# Fitting a minibinder to a HIT domain-containing protein

How do you cover a patch of oily side chains that has polar and charged groups along its border? Burying hydrocarbon is favorable when the shapes match, but a polar group taken out of water needs a new partner. That is the problem an 85-residue minibinder faces at this site on a HIT domain-containing protein from Bacillota. The structures and binding effects described here all come from prediction, not measurement.

The target sequence: MCIFCQIIQKEIPGQVIYEDEQVLAILDISQVTKGHTLVMPKKHTADLVDCDEEIYQHVMKVVKKLSAHILEKTGAAGLNVLSNIHEAAGQTVEHFHVHLIPRYDENDAVEFTFHESSKQNLQEVADNIRMNTL

The starting binder: GKISFSLEDMKKLAEDKQLAEDVYNAALERAKKEGKKVRVKTDKHSVELSSIKEGNFQYLVMLFLEAGEPMTFVFGDPDDDDDNQ

Computed backbone of the complex, before any changes:
Amino acid sequence: MCIFCQIIQKEIPGQVIYEDEQVLAILDISQVTKGHTLVMPKKHTADLVDCDEEIYQHVMKVVKKLSAHILEKTGAAGLNVLSNIHEAAGQTVEHFHVHLIPRYDENDAVEFTFHESSKQNLQEVADNIRMNTL
Amino acid sequence: GKISFSLEDMKKLAEDKQLAEDVYNAALERAKKEGKKVRVKTDKHSVELSSIKEGNFQYLVMLFLEAGEPMTFVFGDPDDDDDNQ
Repeated sequence: MCIFCQIIQKEIPGQVIYEDEQVLAILDISQVTKGHTLVMPKKHTADLVDCDEEIYQHVMKVVKKLSAHILEKTGAAGLNVLSNIHEAAGQTVEHFHVHLIPRYDENDAVEFTFHESSKQNLQEVADNIRMNTL
Repeated sequence: GKISFSLEDMKKLAEDKQLAEDVYNAALERAKKEGKKVRVKTDKHSVELSSIKEGNFQYLVMLFLEAGEPMTFVFGDPDDDDDNQ
């Protein structure tokens, strides 16, 4: 049982901002930006890829509505929506969750930095990863 | 036995991941040596420490600290524990 499951079961505390039968949304404890929120299914699933389609769709419905609500209530100038898949992308709790990260100005506590990487042949990359059916 | 942590103690654990993990591991090792289980208890919550992964203990401390709930490690006989809930 992961730590998010224990919060969902009320075994440990969390600051809940939305809850229904399938979804829980809690404040991220760090609050590196005010209002940073985690949205997750109550059913344990490892990440976005592992998540059942119907549960995923409900989570994303909540994400959409809650994002608009948070923007209004916090007065944030923008908001990042992200979900990390596996440790290499920064996932630390193996329970599917979506971060909603309010952004206020370019000097807030959050910075995404992309450095130049190896050059890639776009045609070769596209040929390798093309998905022809859903 | 009991080991109580003030909110000030918990702030130190929240600021030092290695200290938090050392405290976590020491409590589990003591419980093992005494043939007991250890629970983390507050006024409002009770959870068996072994149900929390080592790497997540600091996060649990931060959750209790944010809630303003000083925590206590309670070393008890298995019959007194809440792990059957």

At first, the binder's third helix lies against target I3, F4, I7, I12, P13 and I29. Its third strand and adjoining loops meet target Q6, E11, I12 and P13. Each round makes one or more replacements in the running best, which begins as this design.

## The third helix and its neighboring strand

Does the F64→W variant show enhanced affinity over the running best? No, predicted affinity is greatly diminished. Binder F64, on the third helix, rests against target P13, whereas the tryptophan variant has no reliable placement on the target. The larger double ring may not fit beside the proline, and F64 stays.

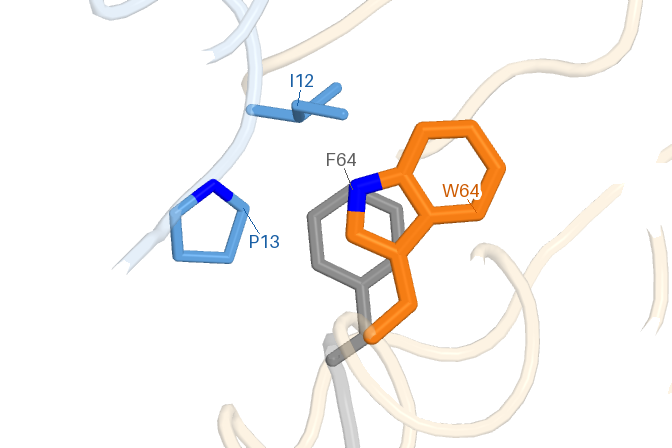
F64→W is shown near target I12 and P13, with the old side chain gray, the new one orange and target residues blue. Here and below, any dashes link polar atoms that lie close in one sampled model; the text follows the consensus of the predictions, so the two can differ.

Does S46→T compromise binding? No, modelled binding is intact and about the same. Serine and threonine at this strand position both just graze target E11, so the added methyl group probably has little to press against. The running best keeps its serine.

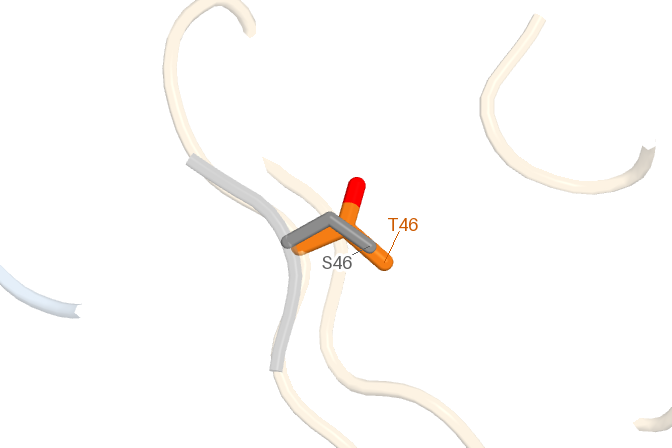
S46→T is shown with no target residue close enough to draw.

How would you describe the impact of L63→F on binding? Positive, the prediction says. Leucine at this helix position contacts target I7 and I12, and phenylalanine extends that reach to I3, I26 and I29. A broad nonpolar ring seems well suited to spanning these isoleucines.

Elsewhere, binder V47 picks up target E11 and binder K53 forms a salt bridge with target E94, while binder Y59 leaves I3 and I29. This variant becomes the running best.

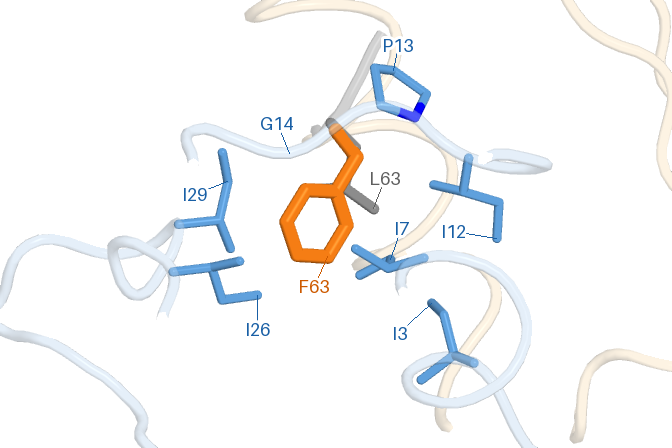
L63→F is shown among target I3, I7, I12, I26 and I29.

Does L60→G/F63→A bind more tightly than the running best? No, its computed affinity is diminished. Glycine gives up the contact of binder L60 with target I12, and alanine reaches only P13 where the ring spanned the isoleucines. Binder I52 and Y59 gain contacts, apparently too little to compensate. Lost packing is a likely cause, although glycine can also destabilize a helix. Neither replacement is kept.

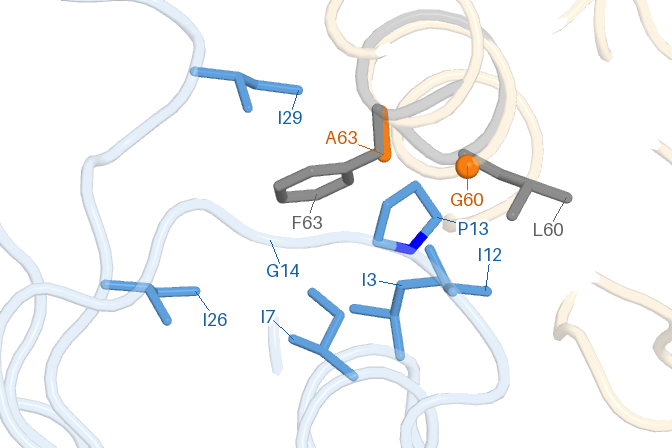
L60→G/F63→A is shown with target I3, I7, I12, P13, I26 and I29.

Can you tell whether E48→L/I52→V/F63→E compromises binding? It does, severely, in the prediction, and no dependable complex emerges. Binder E48, on the strand, had no lasting target contact, and I52, in a loop, only brushed target Q6 and I12. Swapping the ring at 63 for a charge among isoleucines is the natural suspect, but this round cannot separate the three replacements. All are dropped.

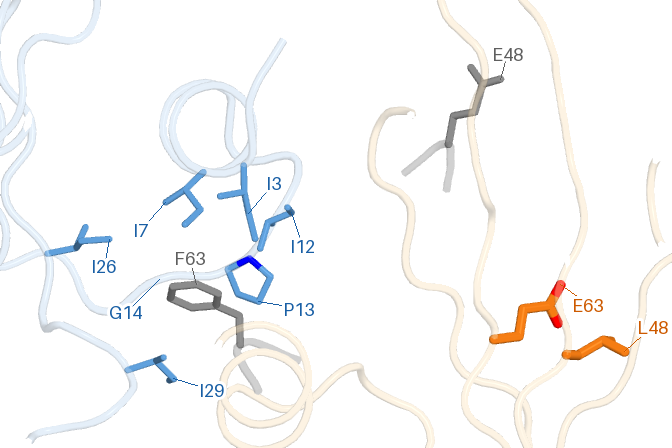
F63→E and E48→L are shown with the variant laid onto the earlier pose, with target I3, I7, I12, I26 and I29.

What impact would you expect from L60→I? Strongly negative, most likely. Binder L60 lies against target I12, yet its isomer leaves the model unable to place the binder convincingly. Isoleucine branches right next to the backbone, which may crowd this spot or sit less comfortably in the helix. Leucine stays.

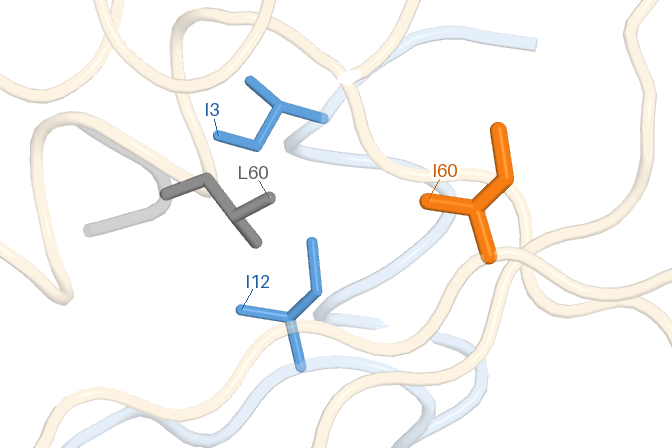
L60→I is shown laid onto the earlier pose, near target I3 and I12.

## The loops and strand beside the helix

Does K53→R enhance affinity? No, predicted affinity falls sharply. Lysine in this binder loop pairs with target E94, while arginine lies against target M1 instead. Binder H45 also loses target I12, and V47 loses E11. Although the charge is preserved, the larger group may shift how this edge of the binder sits. K53 remains.

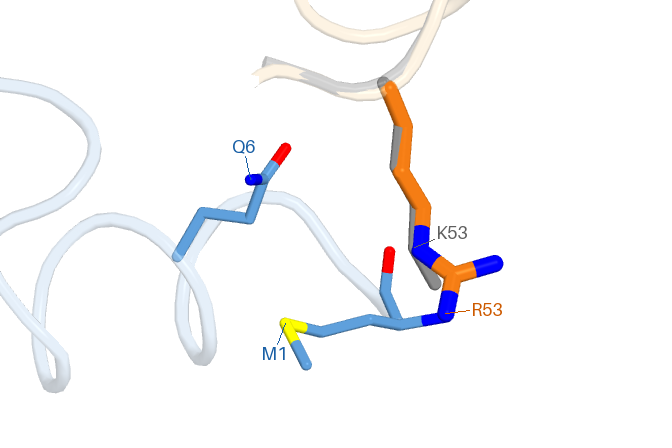
K53→R is shown near target M1 and Q6, with the old binder laid onto the new pose.

Is binding compromised by H45→Y? Yes, it is predicted to suffer badly. Binder H45 nestles against target E11, I12 and P13, loop against loop, and with tyrosine the bound arrangement becomes uncertain. The longer ring may overfill a space that suits histidine, so the running best is unchanged.

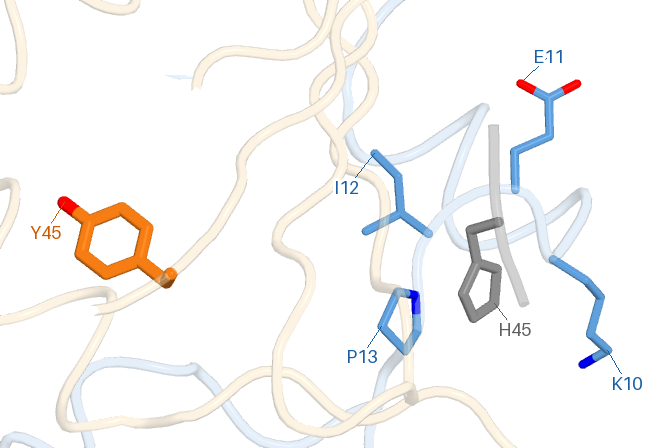
H45→Y is shown laid onto the earlier pose, beside target K10, E11, I12 and P13.

How would you describe the effect of V47→D/M62→F? Very negative, most likely, as the variant finds no trustworthy position on the target. Binder V47 reached from the strand to target E11 and I12, and M62 from the helix to I29. Aspartate could be repelled by E11, and a rigid ring could fit poorly where methionine bends. Either might be responsible, and neither is retained.

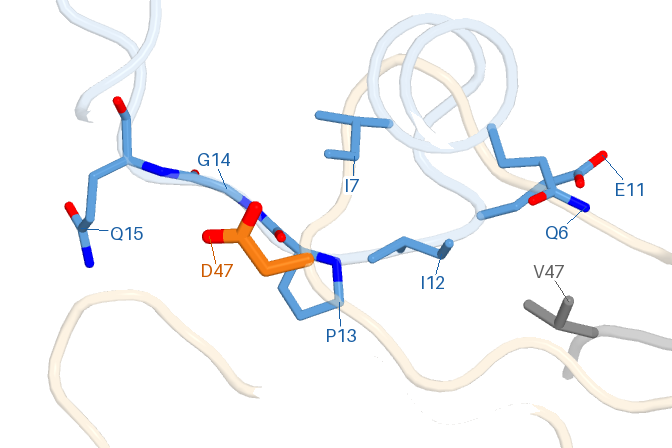
V47→D is shown laid onto the earlier pose, near target Q6, I7, E11, I12 and P13.

## Along the helix face

Does L60→A/E66→D show enhanced affinity over the running best? Yes, in the model it does. Alanine only skims target I3 and I12, where leucine sat against I12. Aspartate, further along the helix, preserves glutamate's hydrogen bond to target Q15 and its contact with I29.

Binder F63 gains target P13, F64 gains I12, and S51 makes a backbone hydrogen bond to Q6. The shorter side chains may let the helix settle closer, though their separate contributions are unknown. The bridge from binder K53 to target E94 disappears, so its loss alone is unlikely to explain the arginine result. Both replacements enter the running best.

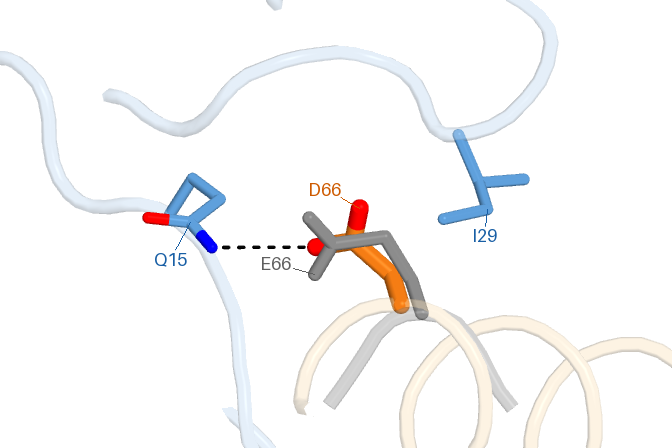
E66→D is shown beside target Q15 and I29.

Does V47→K/A60→L/D66→I compromise binding? Yes, heavily, according to a prediction that yields no convincing complex. Lysine replaces the binder valine touching target E11, leucine restores bulk near I12, and isoleucine cannot make the side-chain hydrogen bond to Q15. Earlier designs accommodated L60, which points toward the other two without settling the matter. All three are discarded.

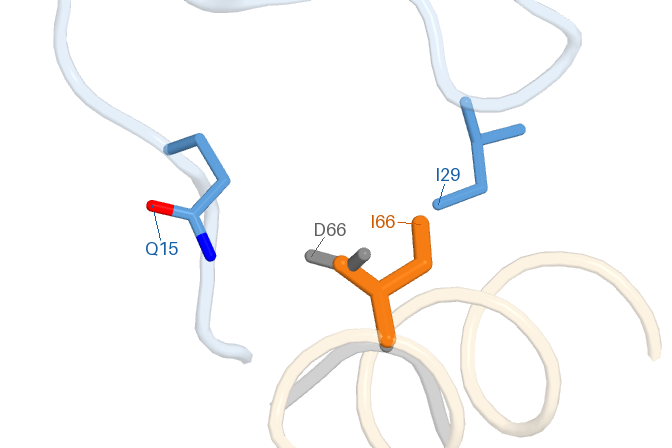
D66→I is shown laid onto the earlier pose, beside target Q15 and I29.

What would you say A67→R does to binding? It most likely does great harm. Arginine keeps alanine's contact with target P13 and adds a hydrogen bond to the backbone of G14. However, binder H45 loses target E11 and I12, and F63 loses I26. Accommodating the long side chain probably costs more packing than the new bond repays, and A67 stays.

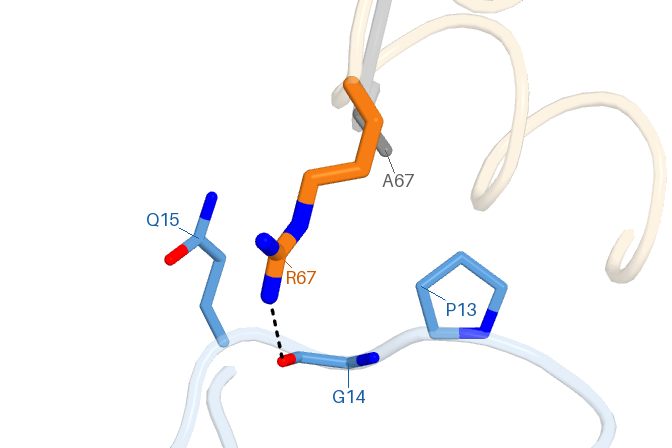
A67→R is shown near target P13, G14 and Q15.

Does F63→Y improve on the running best? No, computed affinity is comparable. Tyrosine still covers target I3, I7, I12, P13 and I29, losing only I26. The ring appears to do the work, with no evident benefit from the hydroxyl, so phenylalanine is kept.

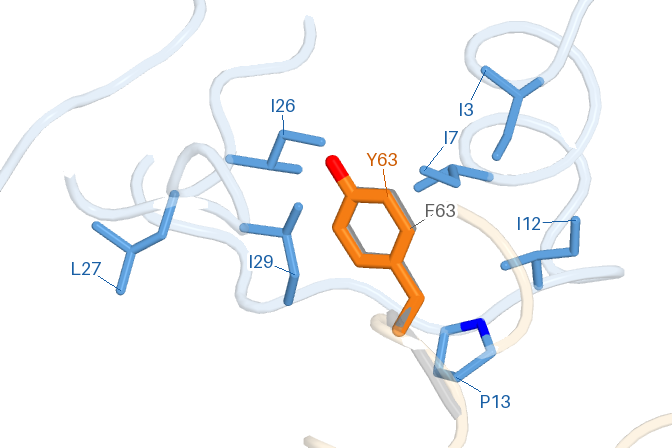
F63→Y is shown among target I3, I7, I12, P13, I26 and I29.

Can you tell whether F63→E, on its own, compromises binding? Yes, predicted binding is far weaker. Glutamate retains target I12, P13 and I29 but loses I3, I7 and I26. It covers less of the patch and presumably pays to bring a charge out of water. This supports the suspicion raised by the earlier combination containing it, and F63 remains.

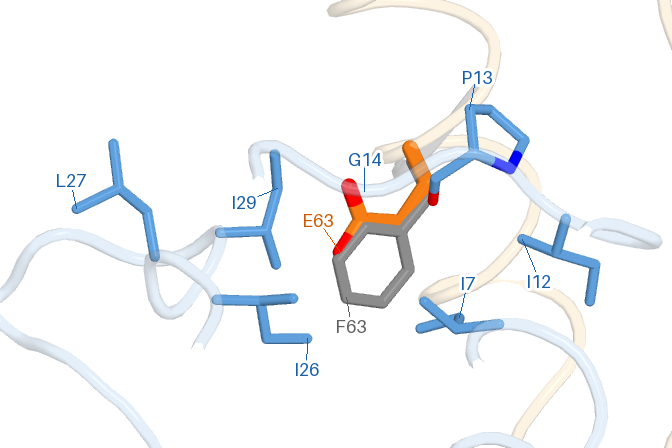
F63→E is shown near target I7, I12, P13, I26 and I29.

How would you describe the impact of N56→M? Positive, most likely. Asparagine at this helix position lies against target I3, while methionine lightly touches I3, T92 and V93. Binder Y59 also regains target I3 and F4. A flexible nonpolar chain may suit this corner better than an amide, though such faint contacts explain the gain only in part. M56 joins the running best.

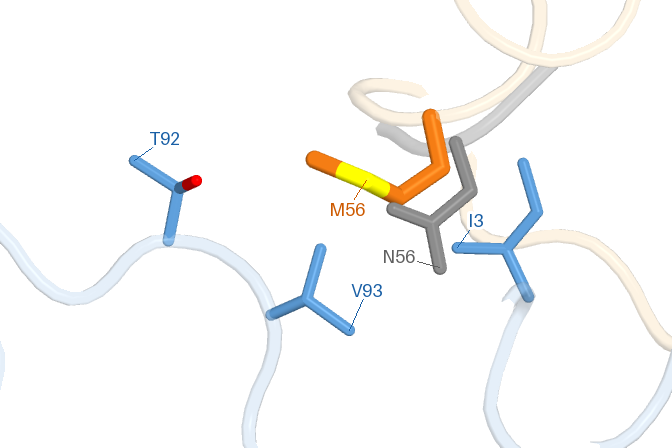
N56→M is shown near target I3, T92 and V93.

Does the F63→I variant show enhanced affinity? No, modelled affinity is much diminished. Isoleucine reaches only target I12 and P13, giving up I3, I7, I26 and I29. Binder Y59 also loses target F4, and D66 loses its hydrogen bond to Q15. Being hydrophobic seems insufficient here without the ring's reach, and phenylalanine stays.

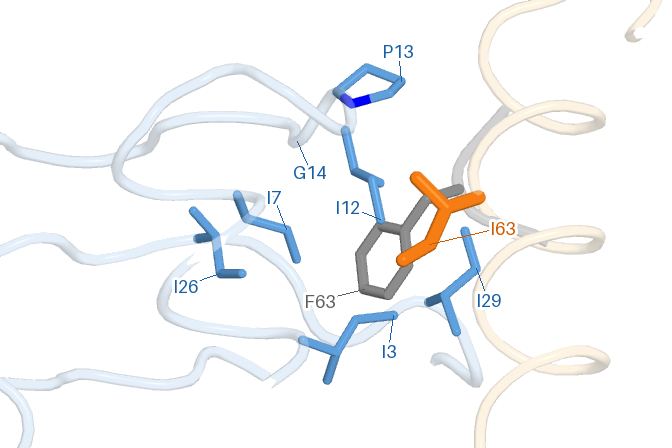
F63→I is shown among target I3, I7, I12, P13, I26 and I29.

## The outer surface and the interface

Is binding compromised by E21→R? No, it is expected to stay about the same. This position on the binder's second helix makes no lasting target contact as either residue, which probably explains why reversing its charge matters so little. The running best keeps E21.

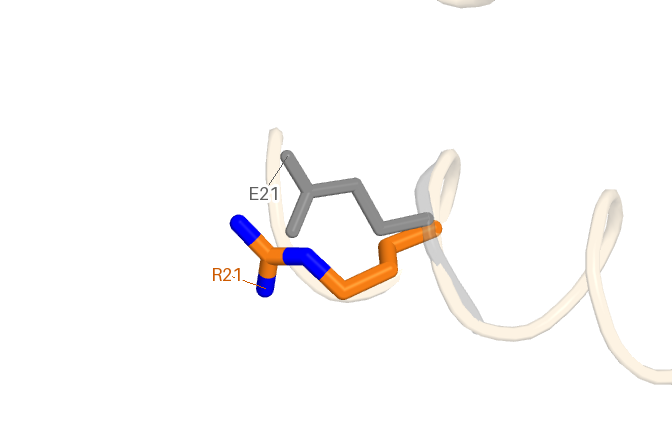
E21→R is shown with no target residue near enough to draw.

What impact would you expect from Y59→T/G76→R/D79→N? A positive one, by the prediction. Binder Y59 lay against target I3, F4 and I29, whereas threonine keeps only I3, and binder M56 now rests more firmly on I3 too. Positions 76, on the fourth strand, and 79, in a loop, have no persistent target contact before or after.

The smaller residue may make room for methionine, or the added positive charge may help indirectly. The contacts cannot assign the credit, and all three replacements are carried forward.

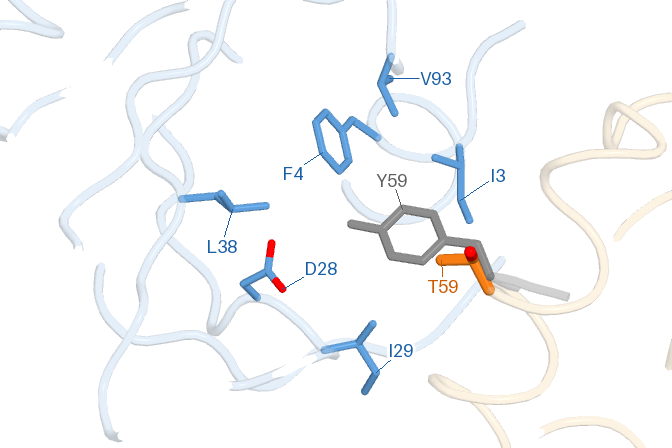
Y59→T is shown near target I3, F4, I29 and V93.

Does V47→N/F63→Y enhance affinity over the running best? No, predicted affinity drops steeply, and the binder cannot be placed with any certainty. Binder V47 had touched target E11, and F63 had spanned the hydrophobic patch. Tyrosine alone was tolerated in an earlier design, so the polar asparagine is the likelier cause, though it is never tried by itself. Neither is kept.

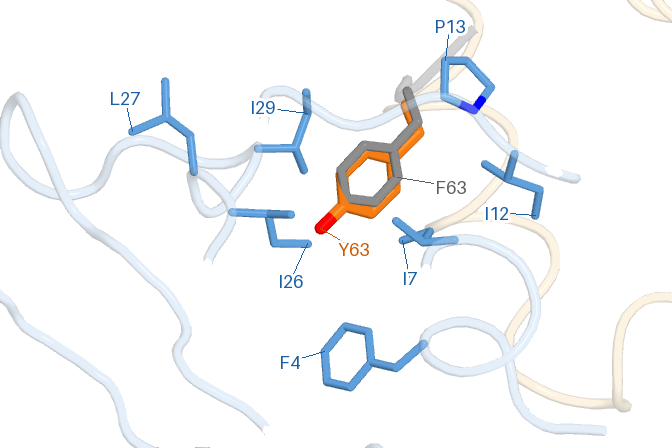
F63→Y is shown near target F4, I7, I12, P13, I26 and I29.

## What this target asks of a binder

The best design overall carries N56→M/Y59→T/L60→A/F63→L reversed in direction only in the sense of notation, that is, leucine at 63 becomes phenylalanine, along with E66→D/G76→R/D79→N. It is predicted to bind far better than the start, with a confidently modelled interface.

Its sequence: GKISFSLEDMKKLAEDKQLAEDVYNAALERAKKEGKKVRVKTDKHSVELSSIKEGMFQTAVMFFLDAGEPMTFVFRDPNDDDDNQ

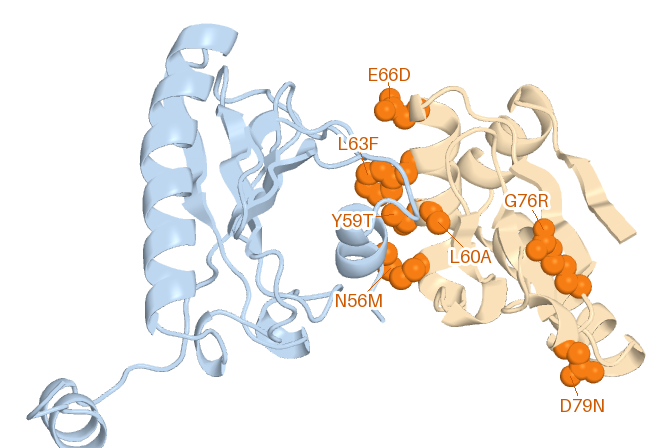
The final complex is shown with the target pale blue, the binder pale orange and the side chains that differ from the start as orange spheres.

Above all, the predictions favor an aromatic ring at binder position 63, spread over target I3, I7, I12, P13, G14, I26 and I29. Phenylalanine and tyrosine serve about equally, leucine less well, and isoleucine or glutamate poorly.

Around that ring, they favor nonpolar M56 against target I3 and V93, M62 against I29, and F64 and small A67 against P13. Compact T59 and A60 fit too, though each arrived with other replacements. At the border, binder H45 and V47 meet the target loop around E11, S51 hydrogen-bonds to Q6, and an acid at 66 hydrogen-bonds to Q15.

The predictions argue against larger residues at binder positions 45, 53, 64 and 67, and against isoleucine at 60. Polar or charged residues at 47 also look risky, although they appear only in combinations. An extra hydrogen bond is unlikely to help if it disturbs the close fit over the target's isoleucines and proline.